Engineer: How does a helical binder grip a surface that mixes acidic side chains with nonpolar patches and exposed loop backbone? That is the problem at this site on a 2Fe-2S ferredoxin-type domain-containing protein from Ecdysozoa.

The target is MYSFYTFRVEVTFVRANGERVKAKGKIGDSLLDVIVNNNIDFEGFGACEGTLTCSTCHLIFAKPDYDRLPEKPSDEELDMLDLAYELTDTSRLGCQITLSKDLQGLEVRVPATINDARS

The starting 80-residue minibinder is GLSRRERILRRLALAKRDFRQMMYLRAEKFAAFVRRRLARGRRVGEREYRRARRRFLRFVSRTTRRFRAFLRRKYRELLQ

Folding the sequences together gives this model.
Amino acid sequence: MYSFYTFRVEVTFVRANGERVKAKGKIGDSLLDVIVNNNIDFEGFGACEGTLTCSTCHLIFAKPDYDRLPEKPSDEELDMLDLAYELTDTSRLGCQITLSKDLQGLEVRVPATINDARS
Amino acid sequence: GLSRRERILRRLALAKRDFRQMMYLRAEKFAAFVRRRLARGRRVGEREYRRARRRFLRFVSRTTRRFRAFLRRKYRELLQ
């Protein structure tokens, strides 16, 4: 019984250009933490560092992956998320999604507009 | 790349821009709600208006409080 296998969860971030970036995080990390801790360069992503004062950690899920998320967004997340560029029915703020072992292999798309903020 | 100071300043600039945009967009949504009711020659129901106003003011208050705390933290980091 090896508990270390359950502490690390792999997530795939898909850029607007189709590039796939695999990253691992610990149970309890937010998806924003995963991006920061793995030094993934999504310029402008998570500018408010998870304080719900921006929508720059906007992530888009395919429906099956969206349905895997254990918690519904809070009213505060929904209010901020509603202001995000290119909002979809399967959008969330990544700083509000916490990894669990049930999210192993989660795939999420990064909106194009965040990648363009720094060109 | 960027030095520590430059990274903090960049994050501050992005966060300030995004905060202003979020506050503007949220205020526009509330204003549009009110305008739609008035343009139809109908009064917004008192209960609906109070709920919408309360939600808007709560957003402004909570978001501003969080943003001020974020700014204080980043400025402290600049002074280190």

Analyst: All structures and binding effects here are computed, and none of these binders has been made or tested. Each mutant is compared with the incumbent, the best design so far.

Engineer: In the binder's second helix, Phe67 rests against target Thr53. Is F67Y predicted to make the binder less effective?

Analyst: Yes, much less, and no reliable complex emerges. The added hydroxyl may lack room or a hydrogen-bond partner.

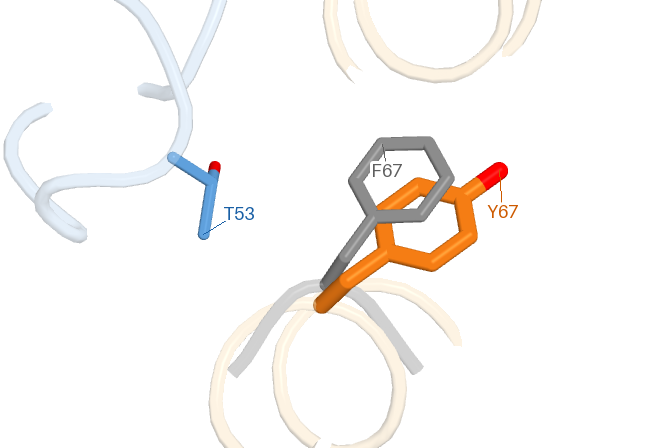
F67Y beside target Thr53, with the old side chain gray, the new one orange and target residues blue. These views use one predicted model apiece and draw its polar contacts as dashes; the discussion ignores those that don't recur across predictions.

Engineer: Arg26, in the binder's first helix, just grazes target Leu83. Should R26Y be considered a predicted gain of binding?

Analyst: No, a heavy loss, with the docking left uncertain. So light a contact explains little, though a rigid ring may fit poorly here.

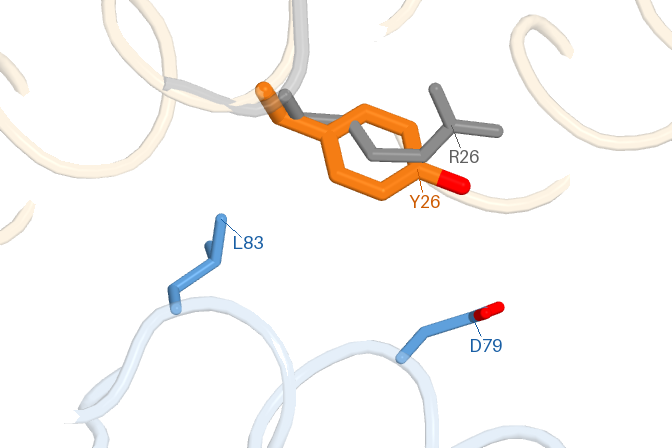
R26Y with target Asp79 and Leu83.

Engineer: Binder Lys29 forms a salt bridge with target Asp82 and lies against Leu83. How does K29E affect modelled recognition?

Analyst: Recognition suffers, and the binder finds no dependable placement. Reversing the charge probably turns attraction to Asp82 into repulsion.

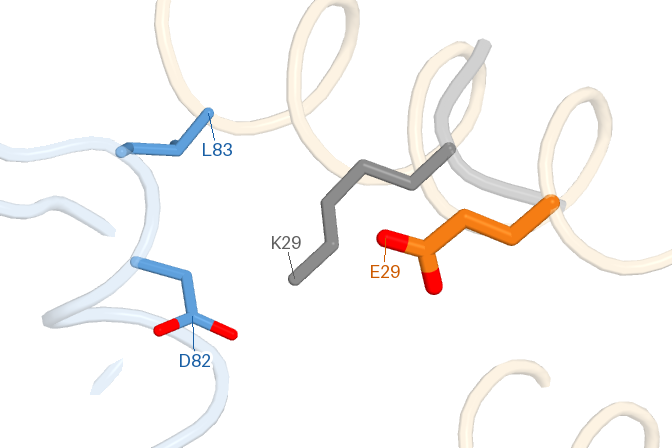
K29E with target Asp82 and Leu83.

Engineer: Met22, on the binder's first helix, meets target Met80 and Leu83. Which direction does predicted binding move with M22Y?

Analyst: Downward, without a trustworthy bound structure. Tyrosine may be too broad and polar for this nonpolar patch.

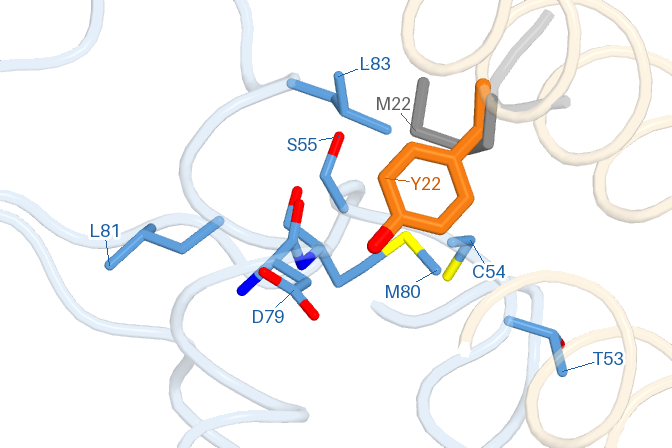
M22Y laid onto the earlier design's pose, with target Thr53, Cys54, Met80, Leu83 and nearby residues.

Engineer: Does M22I, replacing that same methionine, reduce the predicted hold?

Analyst: No, the hold becomes far firmer. Ile22 keeps target Met80 and Leu83 and adds Thr53 and Cys54. A compact, branched hydrocarbon seems to fit between the target's helix and loop better than a flexible chain or a ring. This mutant becomes the incumbent.

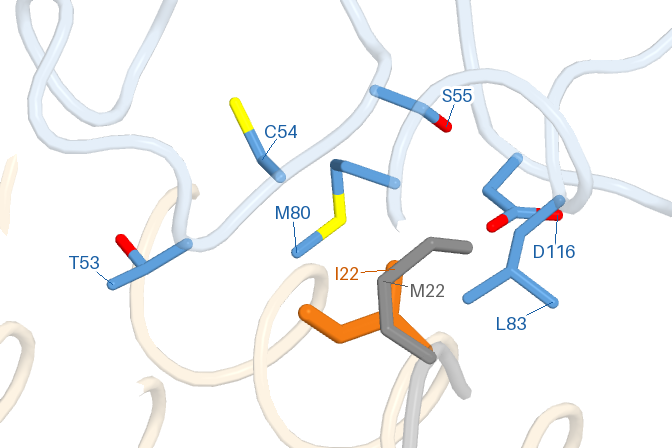
M22I with target Thr53, Cys54, Ser55, Met80, Leu83 and Asp116.

Engineer: With Ile22 in place, binder Arg26 hydrogen-bonds to the backbone of target Asp79, pairs with Asp82 and touches Leu83. Classify R26A by predicted affinity.

Analyst: About neutral, so the incumbent stays. Ala26 only brushes Leu83. Binder Lys29 loses Leu83, while Phe59 gains it and Arg10 pairs with target Glu43. The arginine's polar bonds look dispensable, perhaps offset by these shifts.

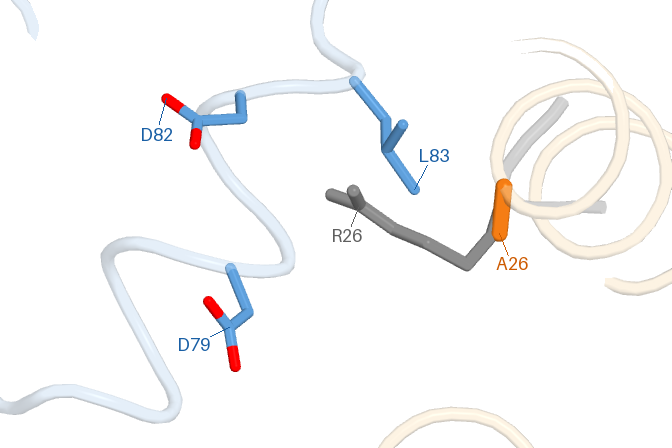
R26A with target Asp79, Asp82 and Leu83.

Engineer: Does R26I, removing the same arginine, render the binder less effective in the model?

Analyst: Yes, drastically, and the complex is unresolved. Since alanine is tolerated, lost charge alone cannot explain it. Isoleucine and tyrosine may both put rigid bulk where only a small or flexible side chain fits.

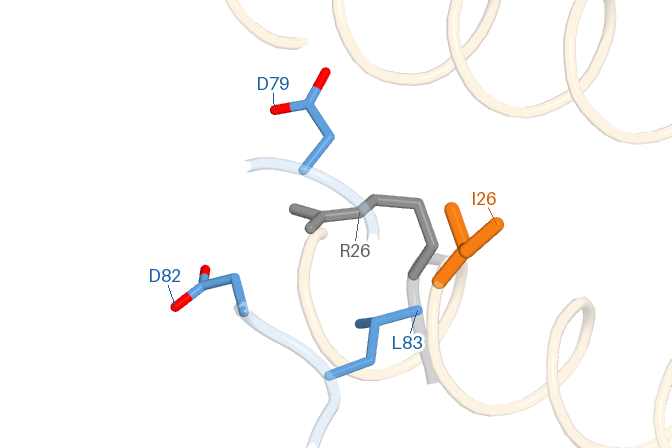
R26I with target Asp79, Asp82 and Leu83.

Engineer: In the incumbent, first-helix Leu25 leans against target Arg118. Is L25P expected to gain binding?

Analyst: No, it loses a great deal and has no credible docking. Proline lacks the amide hydrogen a helix needs, so it probably distorts the helix besides removing leucine's packing.

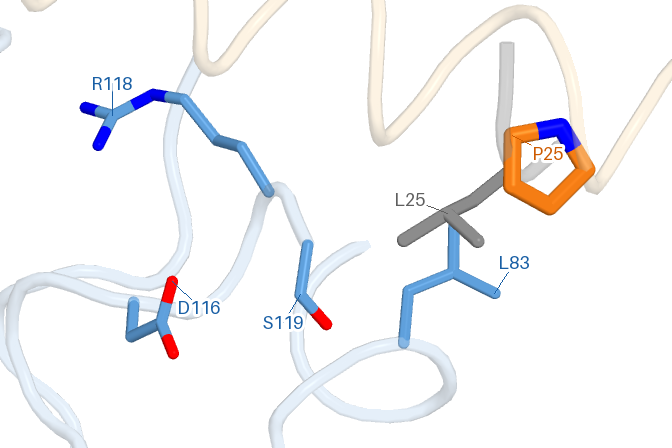
L25P with target Leu83, Asp116, Arg118 and Ser119.

Engineer: Help me understand what L25F, at that same leucine, does to predicted recognition.

Analyst: Recognition falls sharply, and the binding mode is unclear. Being nonpolar is apparently not enough here, and shape may matter too.

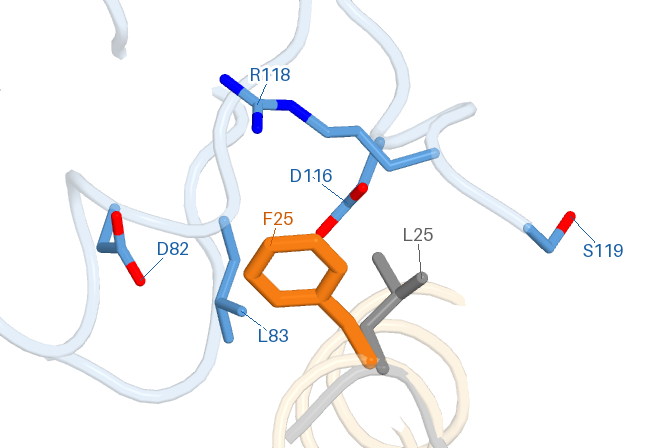
L25F laid onto the earlier design's pose, with target Asp82, Leu83, Asp116, Arg118 and Ser119.

Engineer: Binder Phe19, also in the first helix, makes only glancing contact with target Thr53. Which way does computed binding go with F19K?

Analyst: Steeply downward, with no settled complex. That contact hardly accounts for it, but the ring might support the binder's own fold.

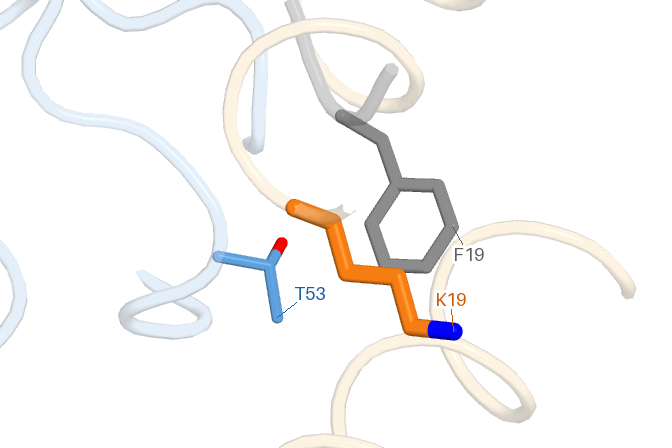
F19K with target Thr53.

Engineer: Phe59, on the binder's second helix, lies against target Asp79 and Met80. Does F59Y loosen the modelled hold?

Analyst: Yes, greatly, and the placement becomes unreliable. The spot may be too snug or too nonpolar for an added hydroxyl.

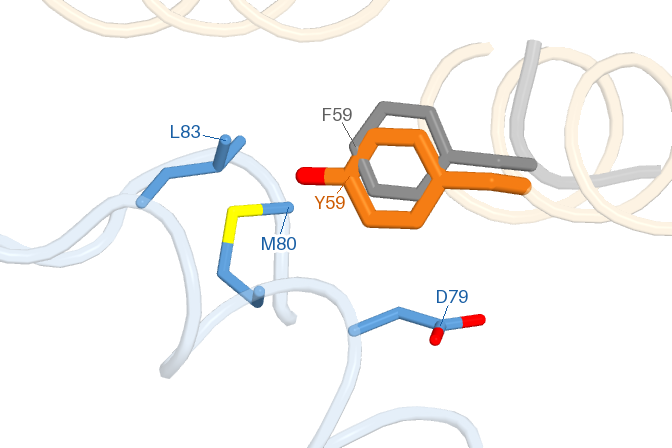
F59Y laid onto the earlier design's pose, with target Asp79, Met80 and Leu83.

Engineer: Back at binder Leu25, next to target Arg118, is L25H predicted to be affinity-enhancing, affinity-reducing or neutral?

Analyst: Strongly affinity-reducing, with no convincing bound arrangement. Like phenylalanine, histidine presents a flat ring, which may be a poor substitute for leucine's branched tip.

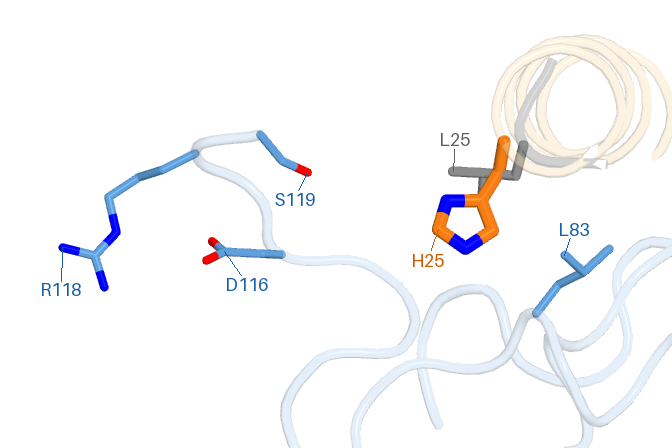
L25H with target Leu83, Asp116, Arg118 and Ser119.

Engineer: F59Q replaces the ring that meets target Asp79 and Met80. Is the binder expected to be less effective?

Analyst: Yes, far less. Gln59 scarcely reaches Asp79. Binder Ile22 loses target Thr53, and Arg26 loses its bonds to Asp79 and Asp82. Binder Arg10, Arg11 and Arg66 gain polar contacts, but these apparently cannot replace the ring's packing. Both substitutions suggest this position needs a wholly nonpolar side chain.

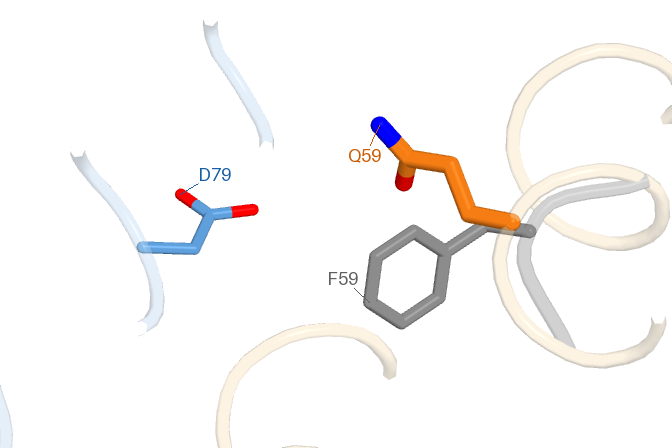
F59Q with target Asp79, the old binder laid onto the new pose.

Engineer: Second-helix Arg62 forms a salt bridge with target Glu76. Does R62L count as a predicted gain of binding?

Analyst: No, it is a large loss. Leu62 hardly meets Glu76, and binder Ile22 and Arg26 lose the same contacts as in the previous mutant, although Arg10 gains target Glu43 and Phe59 gains Leu83. The charge pair may help seat the whole binder.

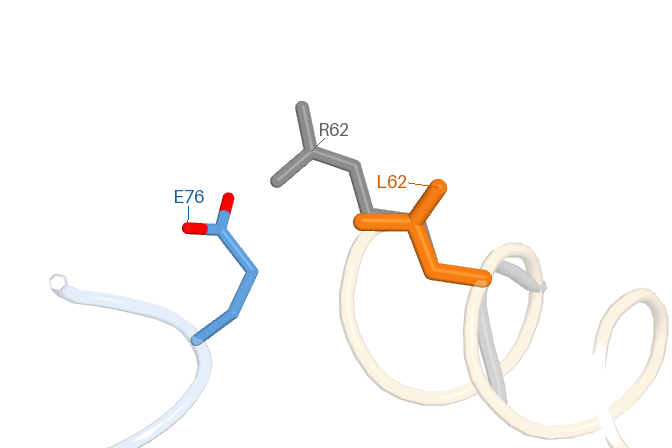
R62L with target Glu76.

Engineer: Nearby binder Arg58 has no consistent contact with the target. What does R58Y do to modelled recognition?

Analyst: Recognition suffers. Tyr58 hydrogen-bonds to target Glu76, and binder Arg10, Phe59 and Arg66 gain contacts, but Asp18 loses target Cys54 and Arg66 loses Leu52. Weaker loop packing, or less positive charge near an acidic surface, may outweigh the gains.

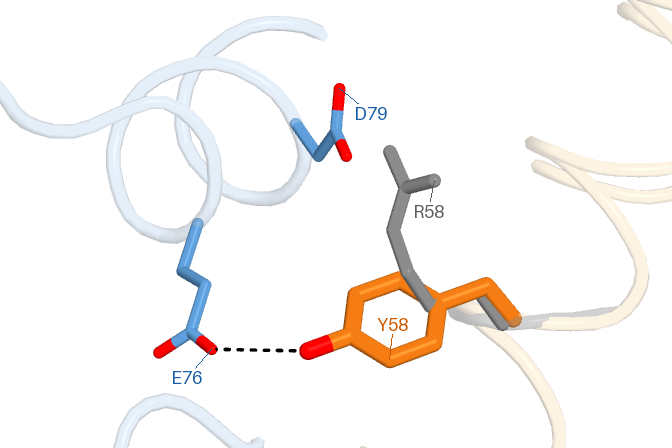
R58Y with target Glu76 and Asp79.

Engineer: Asp18, in the binder's first helix, sits against target Cys54. Where does predicted binding move with D18Q?

Analyst: Upward. Gln18 lies against target Thr56 instead. Binder Arg11 gains a hydrogen bond to the backbone of Gly46, and Leu14 meets Gly44 and Ala47. Removing a negative charge probably lets the helix settle against the loop of this acidic target. The mutant, carrying both Gln18 and Ile22, becomes the incumbent.

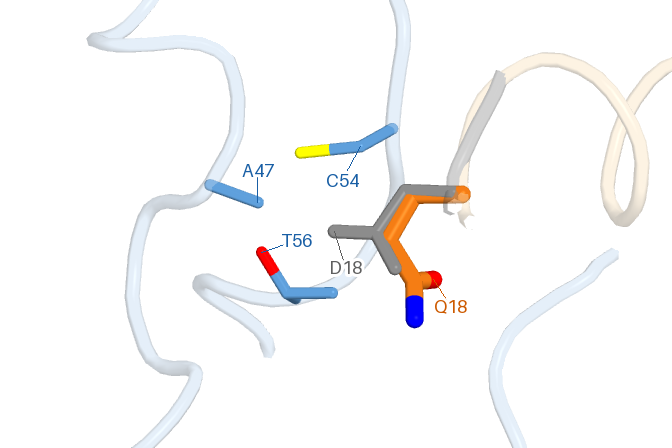
D18Q with target Ala47, Cys54 and Thr56.

Engineer: Binder Leu25 now only skims target Leu83. Does L25Y reduce the expected hold?

Analyst: Yes, severely. Tyr25 reaches target Asp82, Leu83 and Arg118, and binder Gln18 and Arg26 add contacts. However, Lys29 loses its packing with Asp82 and Leu83, and Phe59 loses Leu83. The ring seems to displace its neighbours, consistent with the other rings tried here.

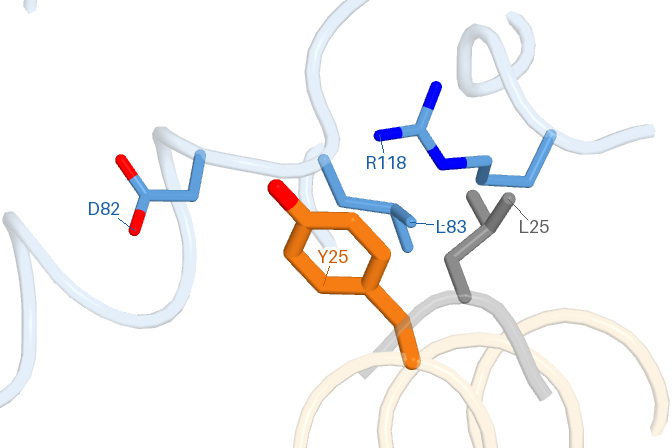
L25Y with target Asp82, Leu83 and Arg118.

Engineer: Second-helix Thr63 nestles against target Thr53. How would you classify T63Y by computed affinity?

Analyst: Strongly affinity-reducing, with no reliable docked structure. Tyrosine is probably too large for the space beside that loop.

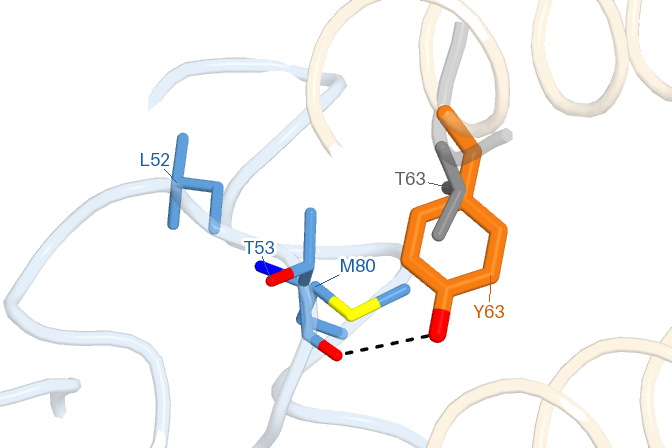
T63Y with target Leu52, Thr53 and Met80.

Engineer: Which design is best overall?

Analyst: The one with M22I and D18Q. It is predicted to bind far better than the start, and its interface is modelled with confidence.

Its sequence is GLSRRERILRRLALAKRQFRQIMYLRAEKFAAFVRRRLARGRRVGEREYRRARRRFLRFVSRTTRRFRAFLRRKYRELLQ

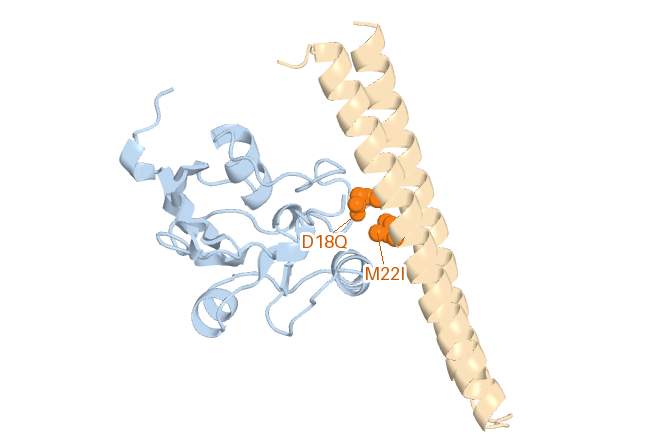
The final complex, with the target pale blue, the binder pale orange and side chains that differ from the start as orange spheres.

Engineer: What does this target want from a binder?

Analyst: The predictions favor a closely fitted, largely nonpolar centre. Binder Ile22 and Phe59 cover target Met80 and Leu83, Thr63 and Phe67 meet Thr53, and neutral Gln18 lies against Thr56.

They also favor positive charge around that centre, with binder Lys29 facing target Asp82 and Arg62 facing Glu76. Binder Arg11, Arg73 and Lys74 pair with Glu49, Arg10 with Glu43 and Arg55 with Asp79, while Leu14 and Phe70 cover the loop, though no edit probes these positions.

On the binder, the predictions favor keeping Phe19, Leu25 and Arg58, and they accept arginine or alanine at 26. They argue against acids at 18 and 29, rings or proline at 25, rigid bulk at 22, 26 and 63, and polar additions at 59 and 67. A side chain that makes new contacts can still lower predicted binding, so check what its neighbours lose.